Q: The target is an antibiotic biosynthesis monooxygenase from Bacillaceae, and the design is an 88-residue minibinder.

Target sequence: MNIYLASGTFDFLVKKYAKQIDQQSLIAMQVYGDENAVLLHETSGPSIFAAPRKYETVFDKGDFSDKKYAVMNHIPVTDEHKPLFEQNIKRSLEQIDSQISTYRFIRPLKGDTYIILSVWAERKDFIIWKQKNSTLDSPITGDPTNGGIFQHAMFNGKAYLLELTISS

Starting binder: QLPELESEEELAERYSERDIKAAYEYLAYRLAAAGNPEYAEEVRAALQRFRETDDLALGIMFFMFLYGRFRRQLGGLTLAEIFEEVRQ

Computed backbone of the complex, before any changes:
């Protein structure tokens, strides 16, 4: 299964891809409290975007039905650490599997930055989970490369976290 | 021409990686000149990461997010104006 991402301003993107959004071929997500957006195309085939960011799914659970909030954690990993990183993230996600109904752990086809996408019924469900479960090395909200076997992210010294509202 | 510069697709289609990196530098310069050195430092940190990862699509995405986040401090500076400056 492939995941393709396209970024831009929300108003521009939803206008450009209005047909595909109406057909439920895309998930439109607006960065929380911001004008920017990410559109997501999940398919076994090619992207409908002209110049997508391209990923393949490593590990996943659930679907986007009735979900309104997404959290995208961007984690750069050097090539030499990718196999161990993938094993460790799978283990970490399995340990919290009962707490999260929907997630996507996705590998970049180009570059070094993985994404761990978690999807929530509402923002409040994420906030409650975060208050009880987040750690500095959490795959959902932290920097899981902050250990001896992961390379530390350099952007703000951390993994980069996006919180997004899913458009109905 | 002043196209719709509102997505990574439009920017990737029109500008090289070199141009995008120069746009980061110009954005940081304008933020510092407007009295926001902390915001300029965030932009420079993102540029450093872009140089290290060499991923154009992510580099453009973060540039657009930083521009959107800090646009109020830029006195109406548009993406078109930034890239016009960079192309010179």
């Amino acid at each position: 299964m492939n995941i393709y991402l396209a970024s831009g301003t929300f108003d521009f993107l939803v206008k450009k891809y209005a047909k595909q959004i109406d057909q439920q071929s895309l998930i439109a997500m607006q960065v929380y409290g911001d004008e920017n957006a990410v559109l997501l195309h999940e398919t076994s085939g090619p992207s409908i975007f002209a110049a997508p960011r391209k990923y393949e799914t490593v590990f996943d659970k659930g679907d986007f039905s009735d979900k309104k909030y997404a959290v995208m954690n961007h984690i750069p990993v050097t090539d030499e650490h990718k196999p161990l990183f993938e094993q460790n993230i799978k283990r970490s996600l399995e340990q919290i599997d009962s707490q999260i109904s929907t997630y996507r752990f996705i590998r970049p086809l180009k570059g070094d930055t993985y994404i761990i996408l978690s999807v929530w019924a509402e923002r409040k469900d994420f906030i409650i989970w975060k208050q009880k479960n987040s750690t500095l090395d959490s795959p959902i909200t932290g920097d899981p490369t902050n250990g001896g076997i992961f390379q530390h992210a350099m952007f703000n010294g951390k993994a980069y976290l996006l919180e997004l509202t899913i458009s109905s | 021409q002043l196209p719709e510069l509102e997505s990574e697709e439009e920017l990737a289609e029109r500008y090289s990686e070199r141009d995008i990196k120069a746009a980061y530098e110009y954005l940081a310069y304008r933020l510092a000149a407007a009295g926001n050195p902390e915001y300029a430092e965030e932009v420079r940190a993102a540029l450093q990461r872009f140089r290290e990862t060499d991923d154009l699509a992510l580099g453009i995405m973060f540039f657009m997010f930083l521009y959107g986040r800090f646009r109020r401090q830029l006195g109406g500076l548009t993406l078109a104006e930034i890239f016009e400056e960079v192309r010179q």

How does the binder sit?

A: Its N-terminal loop and first helix run along the target's S7 and T9, beside F12 and K16. Helix 3 reaches the target's P76, and helix 4 lies across strands bearing V31, R53, Y160 and L162. All structures here are modelled, and every effect on binding is a computed judgment of the interface, not a measurement.

Q: What happens when the binder takes E6W, E9A and R49N?

A: E6 hydrogen-bonds to target T9, E9 pairs with target K16, and R49 rests on target P76. The mutant ranks about level and is not kept. W6 spreads over the target's S7, G8 and N36, A9 loses the salt bridge, and N49 bonds to the backbone of target K158. Gains may offset losses.

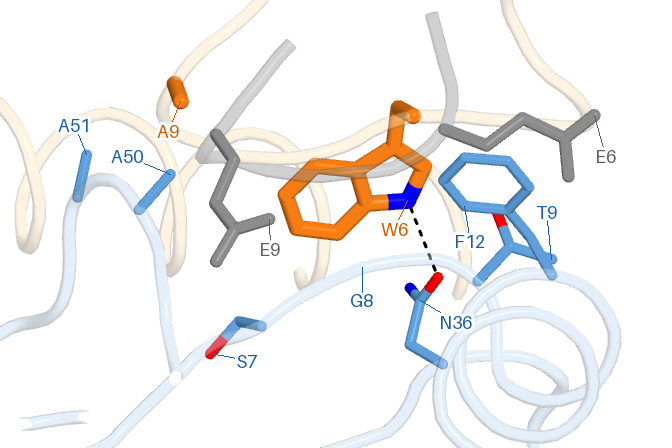
E6W and E9A near target S7, T9, N36 and A51, with old side chains gray, new ones orange and target residues blue. Only one of the repeated predictions is pictured each time, with dashes for its possible hydrogen bonds; the description keeps to bonds found in a majority of the models.

Q: How about F62L in helix 4?

A: F62 lies against target Y160. The mutant comes out behind in the prediction and is dropped. Leucine still reaches Y160, but may cover its ring less well than an aromatic neighbor does.

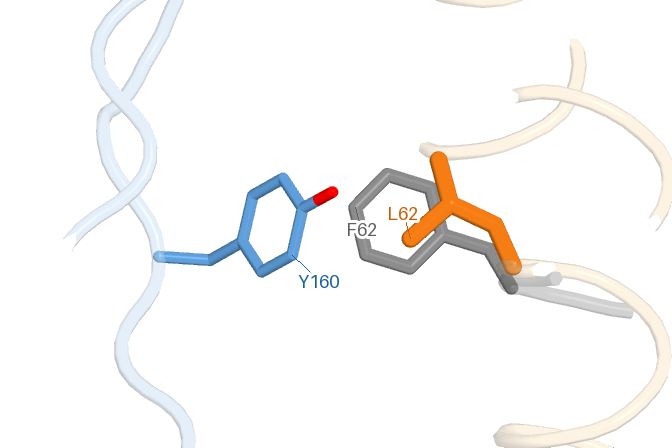
F62L beside target Y160.

Q: And F65M, a turn further along?

A: F65 contacts the target's V31, N36, Y160 and L162. This mutant ranks higher and becomes the parent sequence. Methionine keeps all but Y160, and its flexible chain may fit this largely nonpolar patch more easily than a rigid ring.

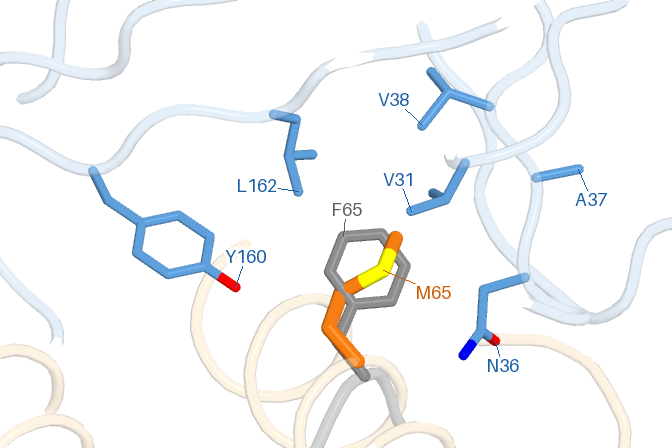
F65M among target V31, N36, Y160 and L162.

Q: What does M61T do?

A: M61 sits against the target's S7 and R53. The mutant falls far behind in the prediction and is discarded. No reliable binding arrangement emerges. Short, branched threonine probably leaves a gap and suits the helix less well.

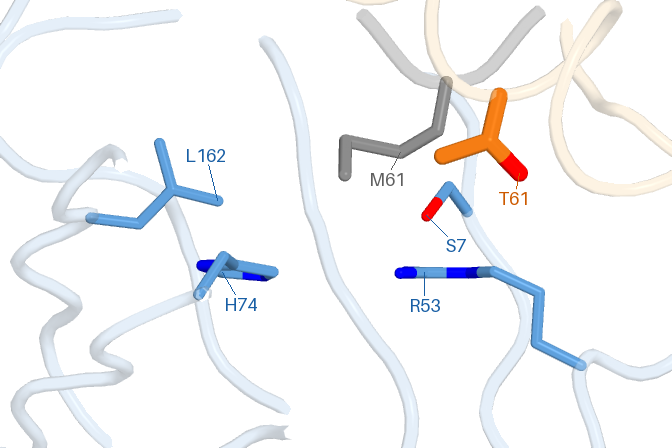
M61T with target S7, R53, H74 and L162.

Q: What about E9D with L58E?

A: E9 forms a salt bridge to target K16, while L58 leans on target R53 and T113. The pair ranks far lower and is set aside. Again the model cannot place the binder confidently. A shorter acid, a charge at a packing position, or both could be responsible.

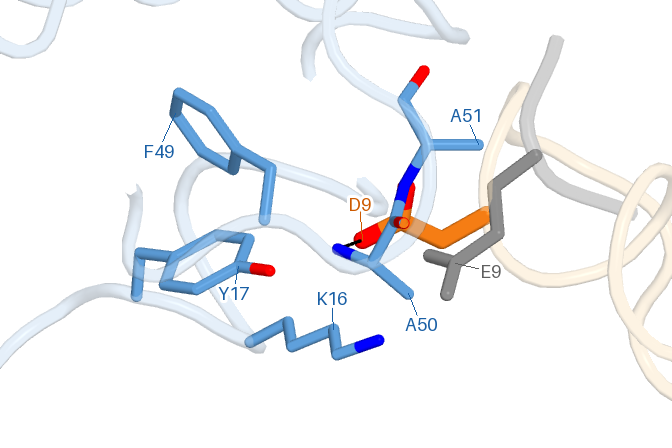
E9D near target K16, Y17 and A50.

Q: How do E10K, A57L and F62I fare together?

A: E10 touches target F12, A57 touches target R53, and F62 meets target H74 and Y160. The ranking hardly moves, so the parent sequence stays. K10 and L57 keep the same partners, while I62 has no lasting contact. The larger L57 might compensate, but that is not tested separately.

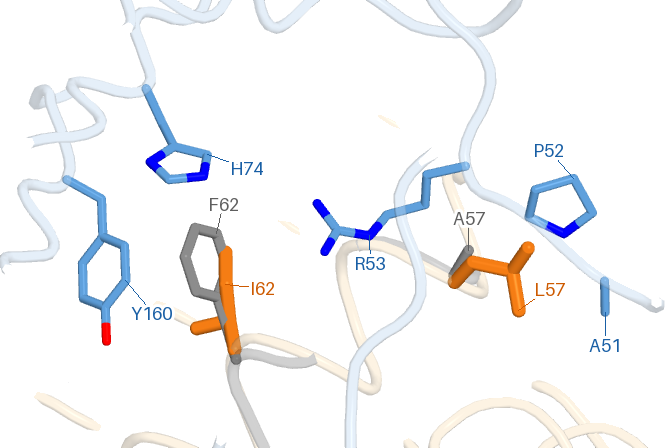
A57L and F62I with target R53, H74 and Y160.

Q: What comes of E6N, E8Q and A46L?

A: E6 bonds to target T9, E8 bonds to target S7 and pairs with target R53, and A46 grazes target M154 and F155. The mutant comes out ahead in the prediction, and all three mutations carry forward. N6 and Q8 retain their backbone pairing, Q8 trades its salt bridge for a bond to the backbone of target A51, and L46 reaches target Y160. The binder's R49 also gains a bond to the backbone of target K158. The pairing apparently needs neither acid, though no single mutation can be credited.

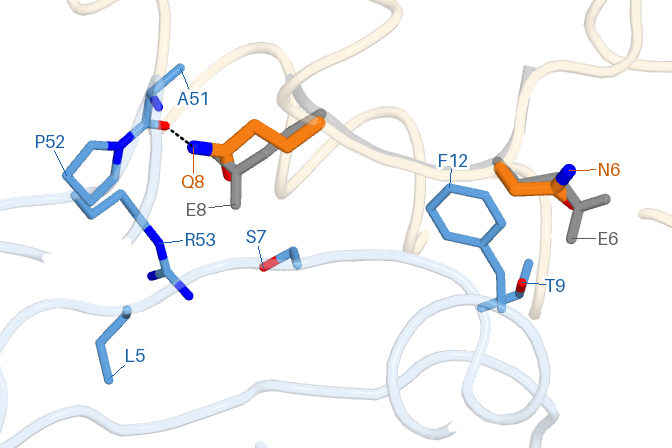
E8Q and E6N near target S7, T9, A51 and R53.

Q: And M64W with R71N?

A: M64 touches target G8 and bonds through its backbone to target N36, while R71 makes a salt bridge with target E35. The mutant ranks much lower and is not kept. W64 still meets G8 and N36, but N71 loses the target, and the binder's M61 and M65 shed contacts. Tryptophan's bulk or the missing charge pair could explain it.

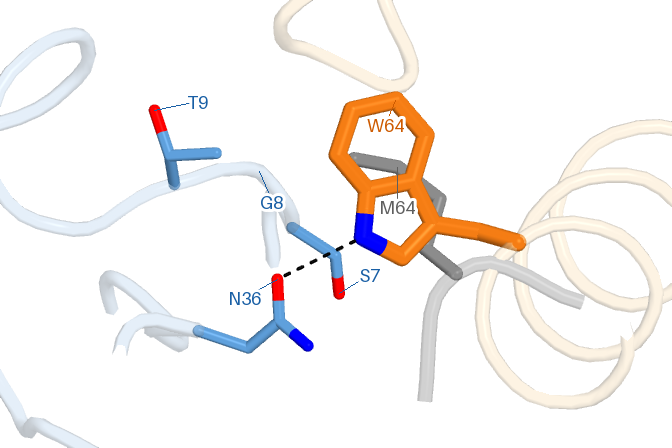
M64W beside target S7, G8, T9 and N36.

Q: What about D55S and R71E?

A: D55, in a loop, only brushes target K110 and G111, and R71 pairs with target E35. This mutant lands far behind in the prediction and is dropped. S55 makes no stable contact, and E71 puts a negative charge near E35. Repulsion is a likely contributor.

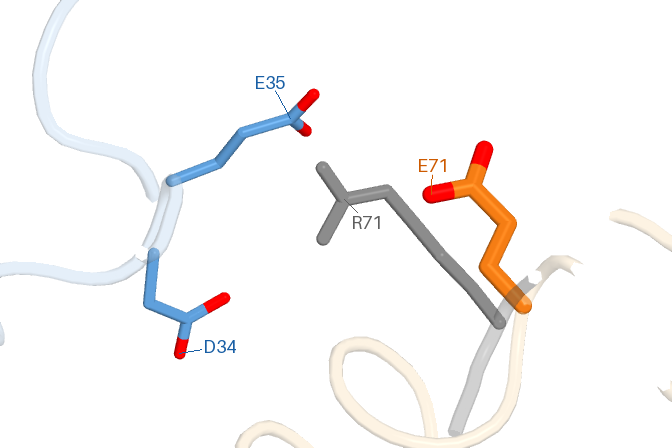
R71E near target D34 and E35.

Q: How does E9D do alongside R49I?

A: E9 pairs with target K16. R49 rests on target P76 and hydrogen-bonds to target T113 and the K158 backbone. The mutant ranks far below the parent sequence, which stays. D9 turns to the backbone of target A50 and A51, and I49 moves to target M154 and F155. Neither seems to replace the longer residue's polar links.

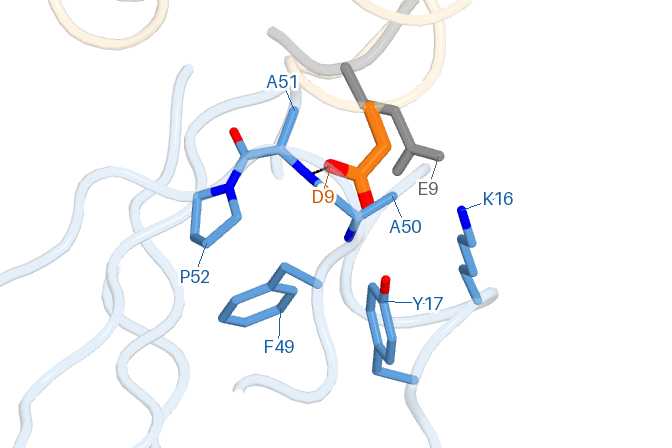
E9D with target K16, F49, A50 and A51.

Q: And E10Y with R69K?

A: E10 lies against target F12, and R69 has only a glancing contact with target D34. The prediction puts this mutant far behind, so it is discarded. Neither new residue holds onto the target, and the binder's N6 also leaves F12. Disturbed packing there may matter, but the contacts do not clearly explain so large a drop.

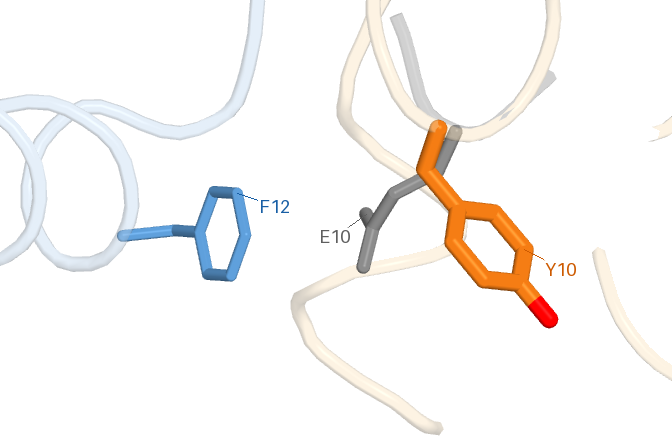
E10Y beside target F12.

Q: What does R71L do alone?

A: R71 both packs against and pairs with target E35. The mutant ranks far lower and is left behind. Leucine makes no sustained contact. Since the asparagine and glutamate mutants also lose this salt bridge, a long, positive side chain appears important here.

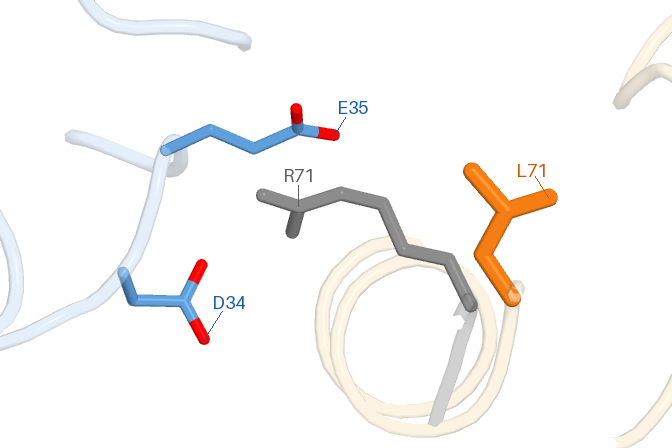
R71L near target D34 and E35.

Q: And R49M alone?

A: R49 touches target P76 and bonds to target T113 and K158. The mutant comes out well behind in the prediction and is not kept. Methionine retains P76 but makes neither hydrogen bond, suggesting that packing is not enough. Asparagine, tolerated earlier among other mutations, does bond to the K158 backbone.

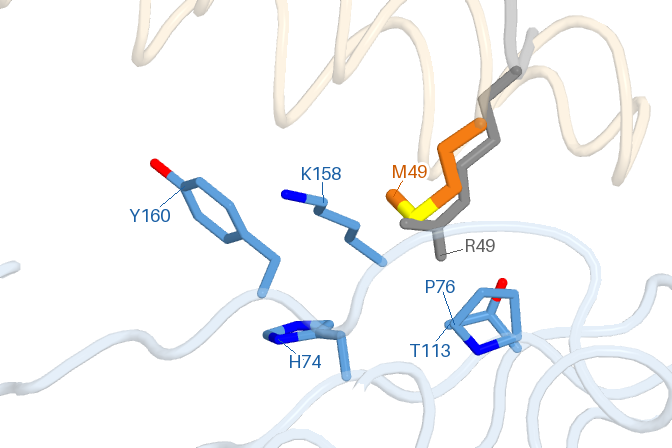
R49M with target P76, T113 and K158.

Q: What about M61F with M64L?

A: M61 contacts the target's S7, R53 and H74, while M64 meets its G8 and N36. The mutant ranks higher and becomes the parent sequence. F61 keeps R53 and H74 and adds target Y160 and L162. L64 takes over S7 and preserves the backbone bond to N36. The pair plausibly fills this surface better, though their shares cannot be separated.

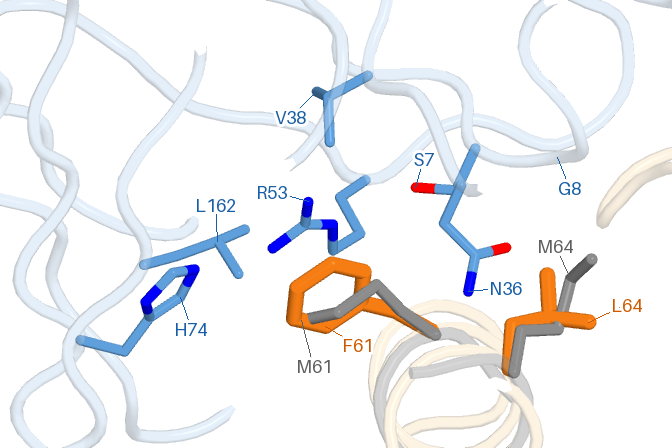
M61F and M64L among target S7, N36, R53, H74 and L162.

Q: How does E9N fare?

A: E9 pairs with target K16, bonds to target Y17 and touches target A50. The mutant ranks much lower and is dropped. N9 bonds only to the backbone of target A51, and the binder's E10 picks up K16 instead. Glutamate's reach and charge probably both help, although alanine is tolerated in the earlier mutant, where W6 adds contacts.

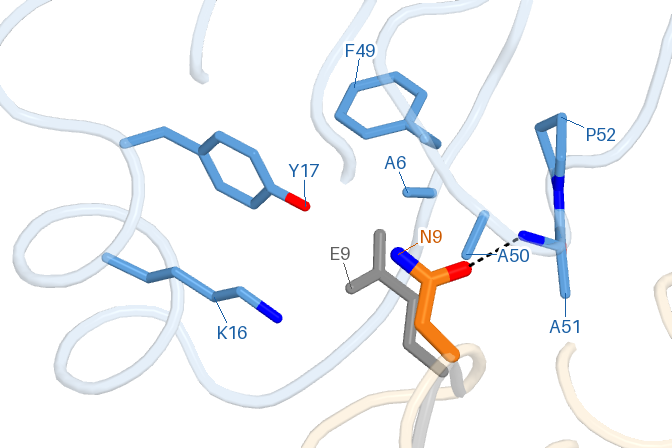
E9N near target K16, Y17, A50 and A51.

Q: Which design is best overall?

A: The one carrying E6N, E8Q, A46L, M61F, M64L and F65M. It ranks far above the start, with a confidently predicted interface.

Final binder: QLPELNSQEELAERYSERDIKAAYEYLAYRLAAAGNPEYAEEVRALLQRFRETDDLALGIFFFLMLYGRFRRQLGGLTLAEIFEEVRQ

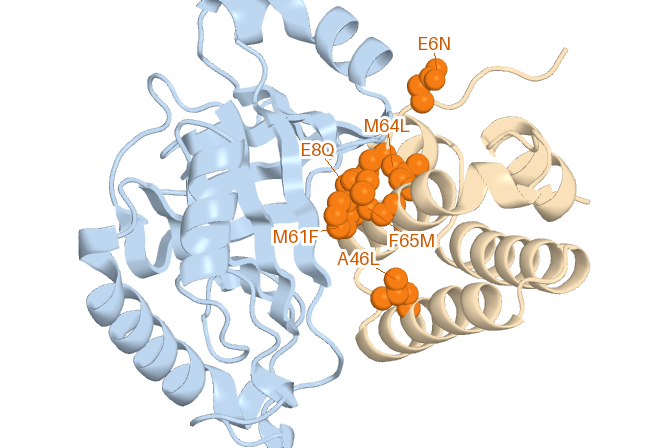
The final complex, with the target pale blue, the binder pale orange and side chains that differ from the start as orange spheres.

Q: What does this target want from a binder?

A: The predictions favor a nonpolar face on helix 4: L58 against target T113, a large residue such as F61 against target R53, H74, Y160 and L162, aromatic F62 on target Y160, and L64 and M65 near target N36. Binder positions 6 and 8 pair backbones with target T9 and S7, and accept neutral amides.

Around these, the predictions favor three long, charged residues: E9 for target K16 and Y17, R49 for target T113 and the K158 backbone, and R71 for target E35. They disfavor threonine at 61, leucine at 62, aspartate or asparagine at 9, a nonpolar residue at 49, and loss of the positive charge at 71. Glutamate at 58, tryptophan at 64 and tyrosine at 10 are suspect, but appear only alongside other mutations.